# Nanobody mutations against a Verrucomicrobiota ThiamineS protein

Target, a ThiamineS protein from Verrucomicrobiota: MQVKLLAFAQARDQLGWPERMVDCEPGETPRAILARVLPGARLETWRVAVDEEYHSWDGPIGNAREIALIPPVSGG

Starting nanobody (VHH): QLQLVESGGGLVQAGGSMRLSCAASRNISDDSIGWHRQAPGKQRELVAKILLDRTRYADSVKGRFTISRDNTKNTVYLQMNSLKVEDTAVYYCAAVLMYSGQRYWGQGTQVTVSS

Folding the sequences together gives this model.
Amino acid sequence: MQVKLLAFAQARDQLGWPERMVDCEPGETPRAILARVLPGARLETWRVAVDEEYHSWDGPIGNAREIALIPPVSGG
Amino acid sequence: QLQLVESGGGLVQAGGSMRLSCAASRNISDDSIGWHRQAPGKQRELVAKILLDRTRYADSVKGRFTISRDNTKNTVYLQMNSLKVEDTAVYYCAAVLMYSGQRYWGQGTQVTVSS
């Protein structure tokens, strides 16, 4: 299934794009997807969101439409 | 610990409008926030979500409901237009925190749409 991969904030500059389409399966995790789609990216401290809600790196995405990459921000 | 308090519910006639508010006890600008609803005898369902500048809606409310936030007031809103009897439910605000992933719920506010 086609899923939109979104880059937020400084992620846009680091990855060089604001969004791109990727082909995923419902049983895949964000960790596995990004390992194959972005093999050189360093995302260890980032959060991932699925369909506008923060998601576990190791939880299946299900029928997701969007996956967002959100770099860390200073705590308030 | 995060507290969420919903307000703005009540009785409204079909075709009418209503705005719900979800006030947070602290800054929630980086957290994912959503509205869910539960009608009598039904399971709780997603209505709308907001994260940063992105929003998502259930198909049943798309084009009629708008989620928004005012980060200066730590508040998220749900504007409900063209209300239908099937929109009758208890509406709950929920947050999922950026840094912990922990979910918090408000107590809910009743919305009743009469024909």
């Amino acid at each position: 299934m086609q899923v939109k991969l979104l880059a937020f904030a400084q992620a846009r500059d680091q990855l060089g794009w604001p969004e791109r389409m990727v082909d995923c399966e419902p049983g895949e995790t964000p960790r596995a997807i990004l390992a194959r789609v972005l093999p050189g990216a360093r995302l260890e401290t980032w959060r991932v969101a699925v369909d506008e809600e923060y998601h576990s790196w190791d939880g299946p995405i299900g029928n997701a439409r969007e996956i967002a990459l959100i770099p860390p921000v200073s705590g308030g | 610990q995060l507290q969420l308090v919903e307000s703005g519910g009540g009785l409204v006639q079909a075709g009418g409008s209503m705005r719900l508010s979800c006030a947070a006890s602290r800054n929630i600008s980086d957290d994912s926030i959503g509205w869910h609803r539960q009608a009598p005898g039904k399971q709780r369902e997603l209505v709308a979500k907001i994260l940063l500048d992105r929003t998502r809606y259930a198909d049943s409310v798309k084009g009629r409901f708008t989620i928004s936030r005012d980060n200066t007031k730590n508040t998220v809103y749900l504007q409900m237009n063209s209300l239908k009897v099937e929109d009758t439910a208890v509406y709950y605000c929920a947050a999922v925190l950026m840094y912990s992933g922990q979910r918090y719920w408000g107590q809910g506010t009743q919305v009743t749409v009469s024909s």

The site on the target comprised an acidic loop (Asp51, Glu52 and Glu53, followed by Tyr54), hydrophobic strand residues (Leu6, Phe8 and Ile70), and the charged Arg47, Arg65 and Glu66. Numbering is sequential along each chain and follows no antibody scheme.

All structures were predicted, and every judgment of binding was computed from them, not measured. Each step mutated the baseline, the best design up to that point.

## Step 1: L52V

Binder Leu52 in CDR2, which rested against target Phe8 and Ile70, became valine. The variant was a poorer predicted binder and could not be placed reliably on the target. The shorter side chain may have fallen short of that hydrophobic pair.

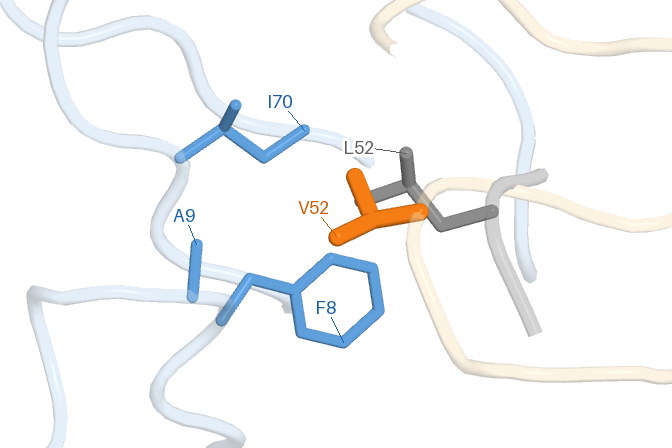
L52V, with the old side chain in gray, the new one in orange, and target Phe8, Ala9 and Ile70 in blue. In every panel, a dashed line is a polar contact in that particular model; some don't hold up in repeat predictions, and the text doesn't count them.

## Step 2: V96Y

Tyrosine replaced binder Val96, a CDR3 residue in contact with target Glu53. The modelled interaction got weaker, and no dependable complex emerged. The ring was perhaps too bulky to fit beside the acidic loop.

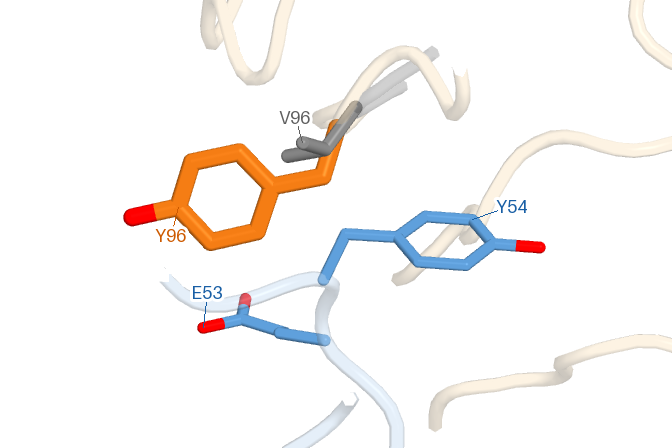
V96Y beside target Glu53 and Tyr54.

## Step 3: L52F

Binder Leu52, lying against target Phe8 and Ile70, was changed to phenylalanine. This was computed to be favorable and became the baseline. Phe52 kept both partners, although binder Lys49 lost its salt bridge to target Glu53. An aromatic ring probably covered the hydrophobic patch better than leucine or valine.

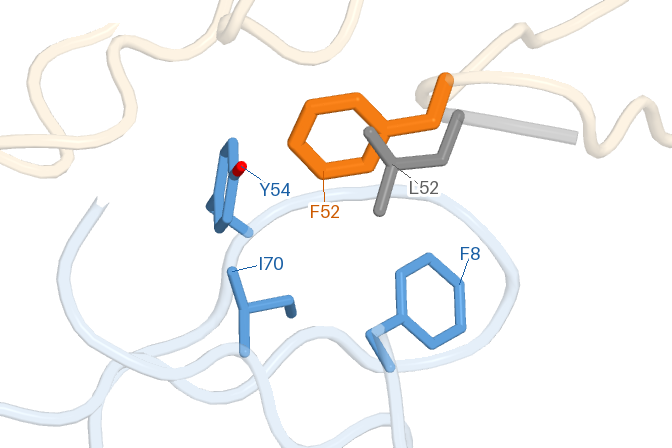
L52F with target Phe8, Tyr54 and Ile70.

## Step 4: R56H/Y99R

Binder Arg56 in CDR2, salt-bridged to target Asp51, Glu52 and Glu66, became histidine. Binder Tyr99 in CDR3, whose backbone hydrogen-bonded to target Arg47, became arginine. The pair was computed to be strongly unfavorable, leaving the binding mode unresolved. Lost salt bridges or a new positive charge near target Arg47 could each have been responsible.

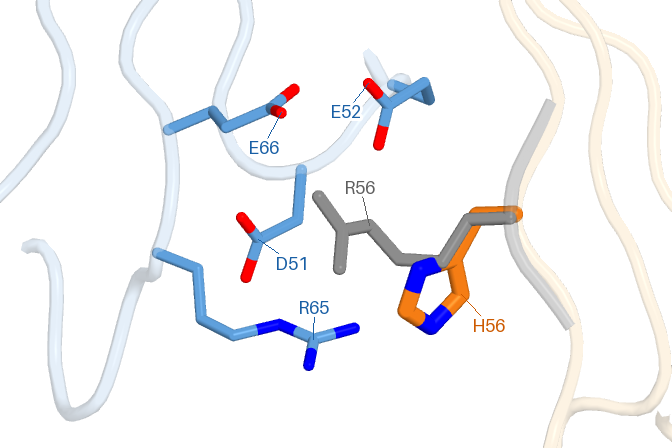
R56H overlaid on the earlier pose, with target Asp51, Glu52, Arg65 and Glu66.

## Step 5: K49H

Histidine replaced binder Lys49 in CDR2, which hydrogen-bonded to the backbone of target Asp51 and lay along Glu52 and Glu53. The result was a far poorer predicted binder with no reliable placement. Histidine, shorter and mostly neutral, was likely a weak match for the acidic loop.

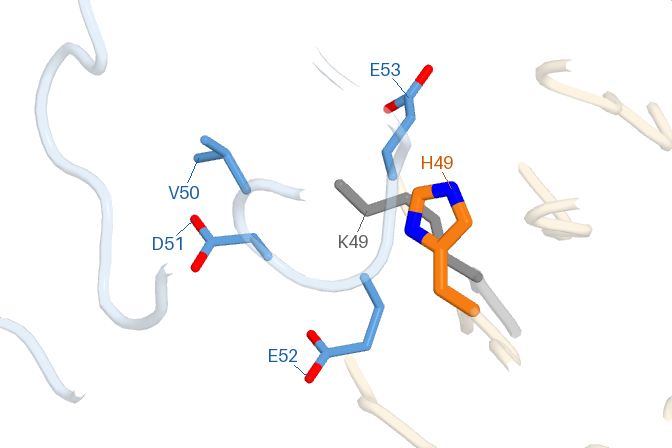
K49H next to target Val50, Asp51, Glu52 and Glu53.

## Step 6: L51N/Y99A

Binder Leu51 in CDR2, nestled against target Glu52 and Tyr54, became asparagine, while binder Tyr99, with its backbone bond to target Arg47, became alanine. The modelled interaction got much weaker, and the new contacts were uncertain. A polar residue may have packed less well against target Tyr54, though the two mutations were not tested separately.

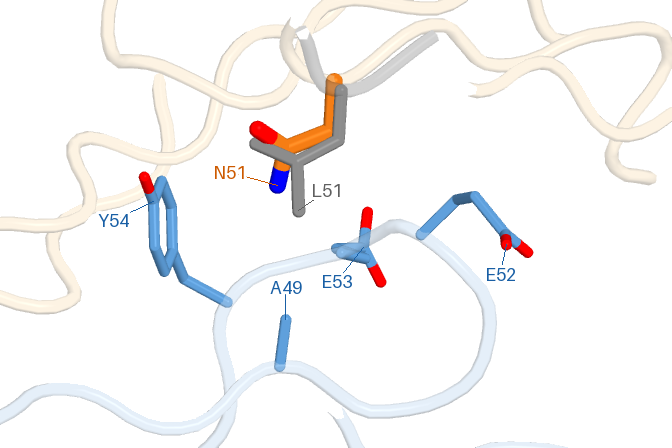
L51N overlaid on the earlier pose, with target Ala49, Glu52, Glu53 and Tyr54.

## Step 7: F52M/M98V

Methionine replaced binder Phe52, the partner of target Phe8 and Ile70. Valine replaced binder Met98 in CDR3, which contacted target Arg47 and Tyr54 and made a backbone hydrogen bond to the former. Together they gave a much poorer predicted binder without a trustworthy complex. Losing either the ring or the reach of Met98 could have loosened the packing.

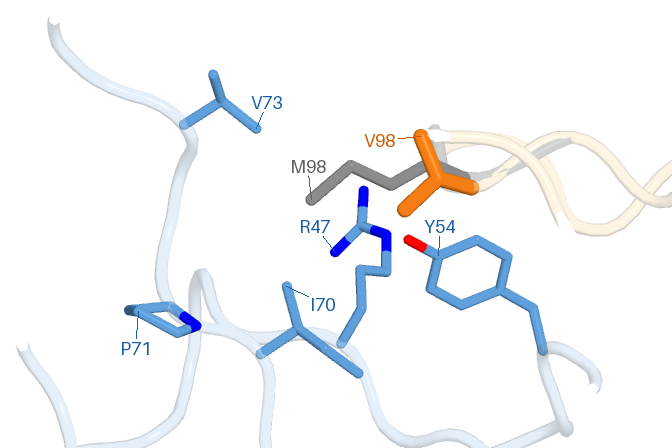
M98V overlaid on the earlier pose, with target Arg47, Tyr54, Ile70, Pro71 and Val73.

## Step 8: R103D

Binder Arg103 in CDR3, salt-bridged to target Glu53, was switched to aspartate. The charge reversal was computed to be highly unfavorable, and the nanobody found no convincing position. It presumably turned attraction to the acidic loop into repulsion.

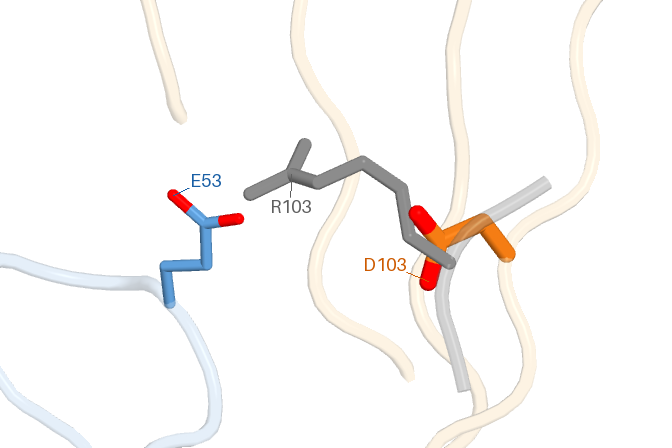
R103D with target Glu53.

## Step 9: I33M/S100D

Binder Ile33 in CDR1 and Ser100 in CDR3, neither in steady contact with the target, became methionine and aspartate. The modelled interaction got stronger, and both were carried forward. Met33 also made no steady contact, Asp100 only grazed target Arg47, and binder Ser32 stopped packing against target Tyr54. Weak attraction to that arginine was possible, but the contacts did not explain the gain.

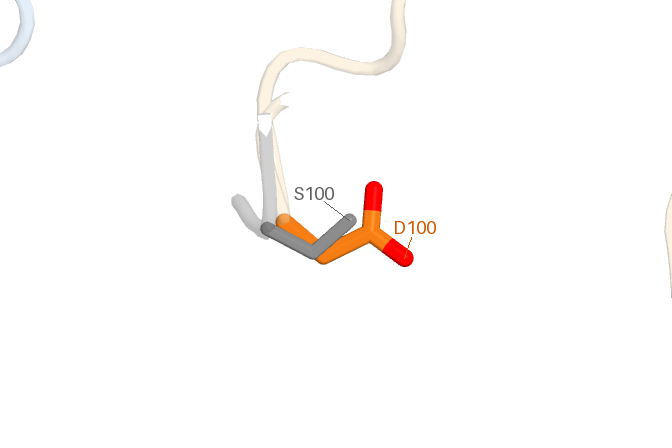
S100D, with no target residue near enough to be drawn.

## Step 10: V96N/L97M

In CDR3, binder Val96, which sat against target Glu53 and Tyr54, became asparagine, and binder Leu97, which brushed target Arg47 and Tyr54, became methionine. This variant was a better predicted binder and took over as the baseline.

Asn96 lay against target Tyr54 and hydrogen-bonded to its backbone, while Met97 stayed peripheral. Binder Ser32 moved its hydrogen bond from the backbone of target Tyr54 to that of Glu52. Binder Lys49 regained its salt bridge to target Glu53, and binder Arg54 lost one to target Glu52. The small amide plausibly suited the loop's exposed backbone, although its effect was not isolated.

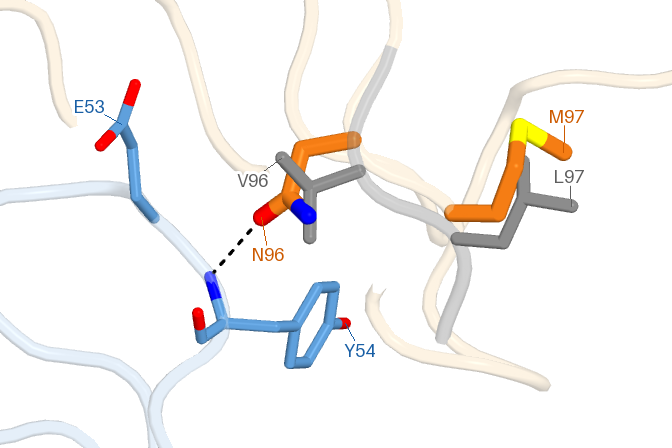
V96N/L97M beside target Glu53 and Tyr54.

## Step 11: S29T/S32E

In CDR1, binder Ser29, in faint contact with target Gly76, became threonine, and binder Ser32, bonded to the backbone of target Glu52, became glutamate. The modelled interaction became far weaker, with no well-defined arrangement. A larger, negative side chain beside the acidic loop seemed the likelier cause.

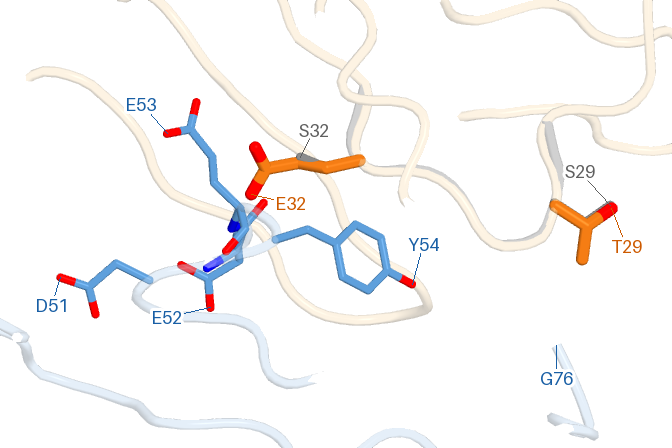
S29T/S32E overlaid on the earlier pose, with target Asp51 through Tyr54 and Gly76.

## Step 12: S32Y/N96I

Binder Ser32 and Asn96, hydrogen-bonded to the target backbone at Glu52 and Tyr54 respectively, became tyrosine and isoleucine. The combination was computed to be very unfavorable and yielded no credible complex. Tyrosine may have crowded the loop, and an isoleucine side chain cannot form hydrogen bonds.

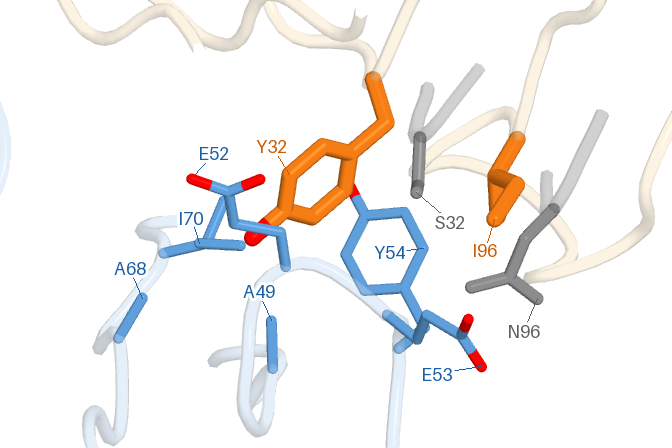
S32Y/N96I with target Ala49, Glu52, Glu53, Tyr54, Ala68 and Ile70.

## Step 13: R56E

Glutamate replaced binder Arg56, which formed salt bridges with target Asp51, Glu52 and Glu66 but also lay near target Arg65. The mutant was a poorer predicted binder. Glu56 paired with target Arg65 while facing the like charges of Asp51 and Glu52. The new bridge apparently did not make up for opposing a mostly acidic neighborhood.

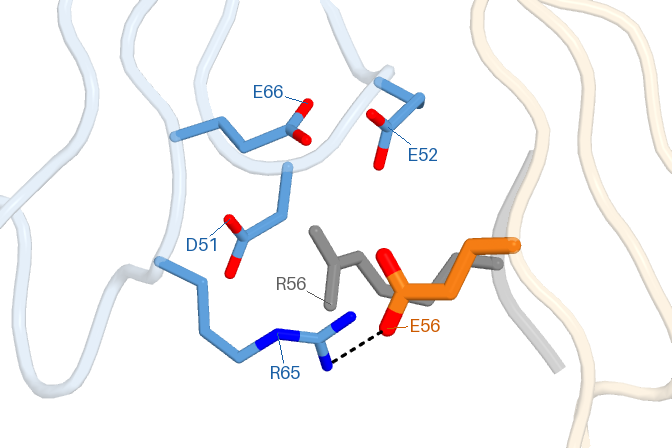
R56E among target Asp51, Glu52, Arg65 and Glu66.

## Step 14: F52Q/Y99W

Binder Phe52, set against target Phe8 and Ile70, became glutamine, and binder Tyr99, by now only skimming target Arg47, became tryptophan. The change was computed to be unfavorable. Gln52 kept target Phe8 but lost Ile70, binder Leu51 gained contact with target Phe8, and Trp99 remained marginal. Thinner, more polar cover of the hydrophobic patch was the probable cost.

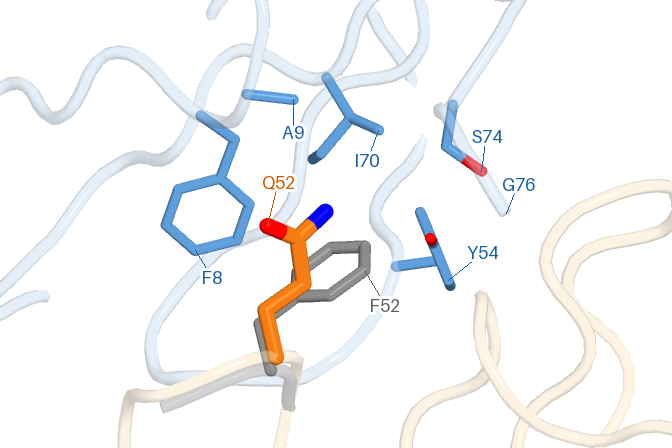
F52Q with nearby target residues including Phe8, Tyr54 and Ile70.

## Step 15: F52L/N96V

Binder Phe52, on target Phe8 and Ile70, and binder Asn96, bonded to target Tyr54, returned to their starting identities. The modelled interaction got much weaker. Leu52 touched the same pair, but Val96 lay against target Glu53 with no hydrogen bond. Binder Ser32 shifted back to target Tyr54, and binder Lys49 lost its salt bridge. This suggested that the ring, the amide or both had mattered, since the other retained mutations did not compensate.

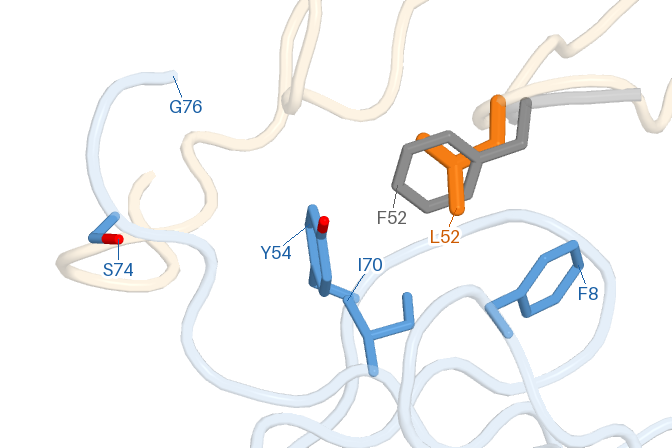
F52L with target Phe8, Tyr54, Ile70, Ser74 and Gly76.

## Step 16: N96I/M97G

Isoleucine replaced binder Asn96, the hydrogen-bond partner of target Tyr54, and glycine replaced binder Met97, which lightly touched target Arg47 and Tyr54. A poorer predicted binder resulted. Ile96 contacted target Glu53 and Tyr54 without the hydrogen bond, and Gly97 hardly reached the latter. Binder Ser32 again switched partners and binder Lys49 again lost its bridge, consistent with Asn96 supporting that polar network. Glycine may also have loosened CDR3.

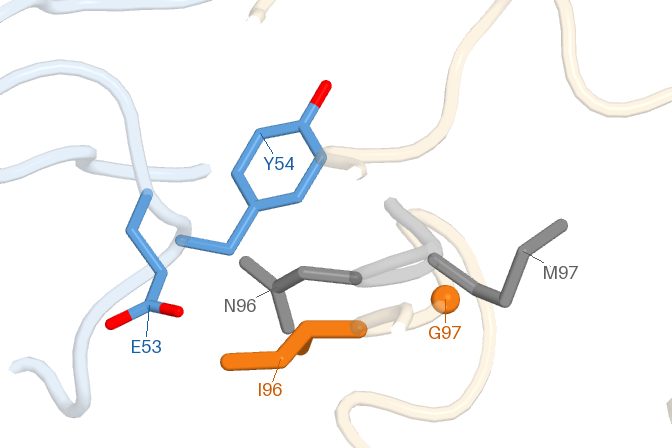
N96I/M97G next to target Glu53 and Tyr54.

## Step 17: S32N

Binder Ser32, hydrogen-bonded to the backbone of target Glu52, became asparagine. This was computed to be strongly unfavorable, and no reliable binding geometry was found. Like glutamate and tyrosine, asparagine is larger than serine, so space at this position was probably tight.

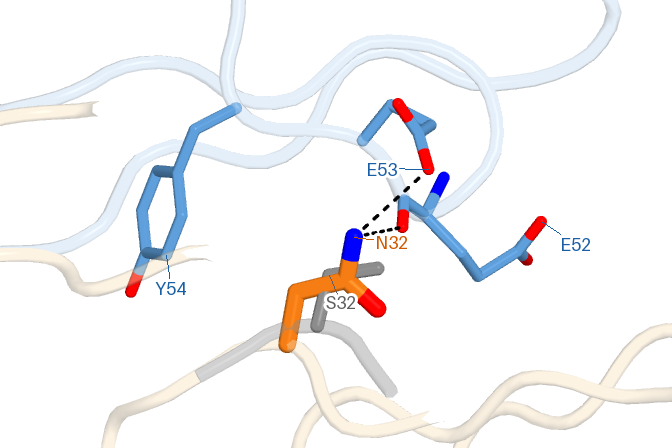
S32N beside target Glu52, Glu53 and Tyr54.

## Final design: I33M/L52F/V96N/L97M/S100D

The best design was the baseline set at step 10. It was a far better predicted binder than the starting nanobody, with moderate confidence in its modelled interface.

Final sequence: QLQLVESGGGLVQAGGSMRLSCAASRNISDDSMGWHRQAPGKQRELVAKILFDRTRYADSVKGRFTISRDNTKNTVYLQMNSLKVEDTAVYYCAANMMYDGQRYWGQGTQVTVSS

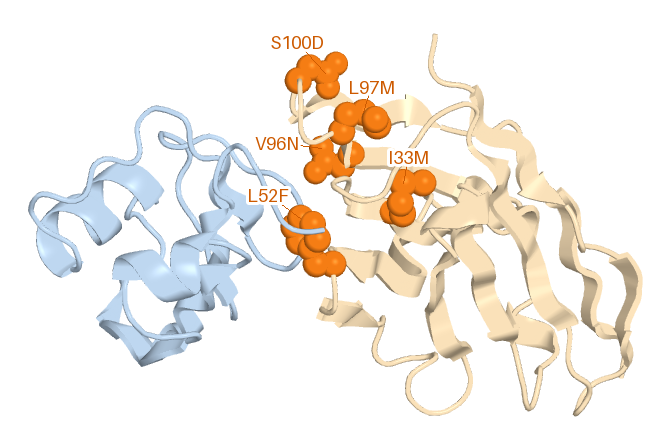
The final complex, with the target in pale blue, the binder in pale orange and the side chains that differ from the start as orange spheres.

## What this target wants from a binder

The predictions favored positive side chains at binder positions 49, 56 and 103, facing the target's acidic loop. Binder Arg54, never mutated, added a salt bridge to target Glu66. Small polar residues, binder Ser32 and Asn96, were preferred for hydrogen bonding to the loop's backbone.

Nonpolar packing completed the modelled interface. Phenylalanine fared best at binder position 52, over target Phe8 and Ile70, while binder Leu51 and Met98 lay against target Tyr54. The separate contributions of binder Met33, Met97 and Asp100 remained unclear.

The predictions argued against acidic or histidine replacements for the binder's loop-facing basic residues, larger side chains at position 32, and smaller or polar ones at 52. Variants with hydrophobic or bulky residues at 96 also fared worse, though most of those carried a second mutation.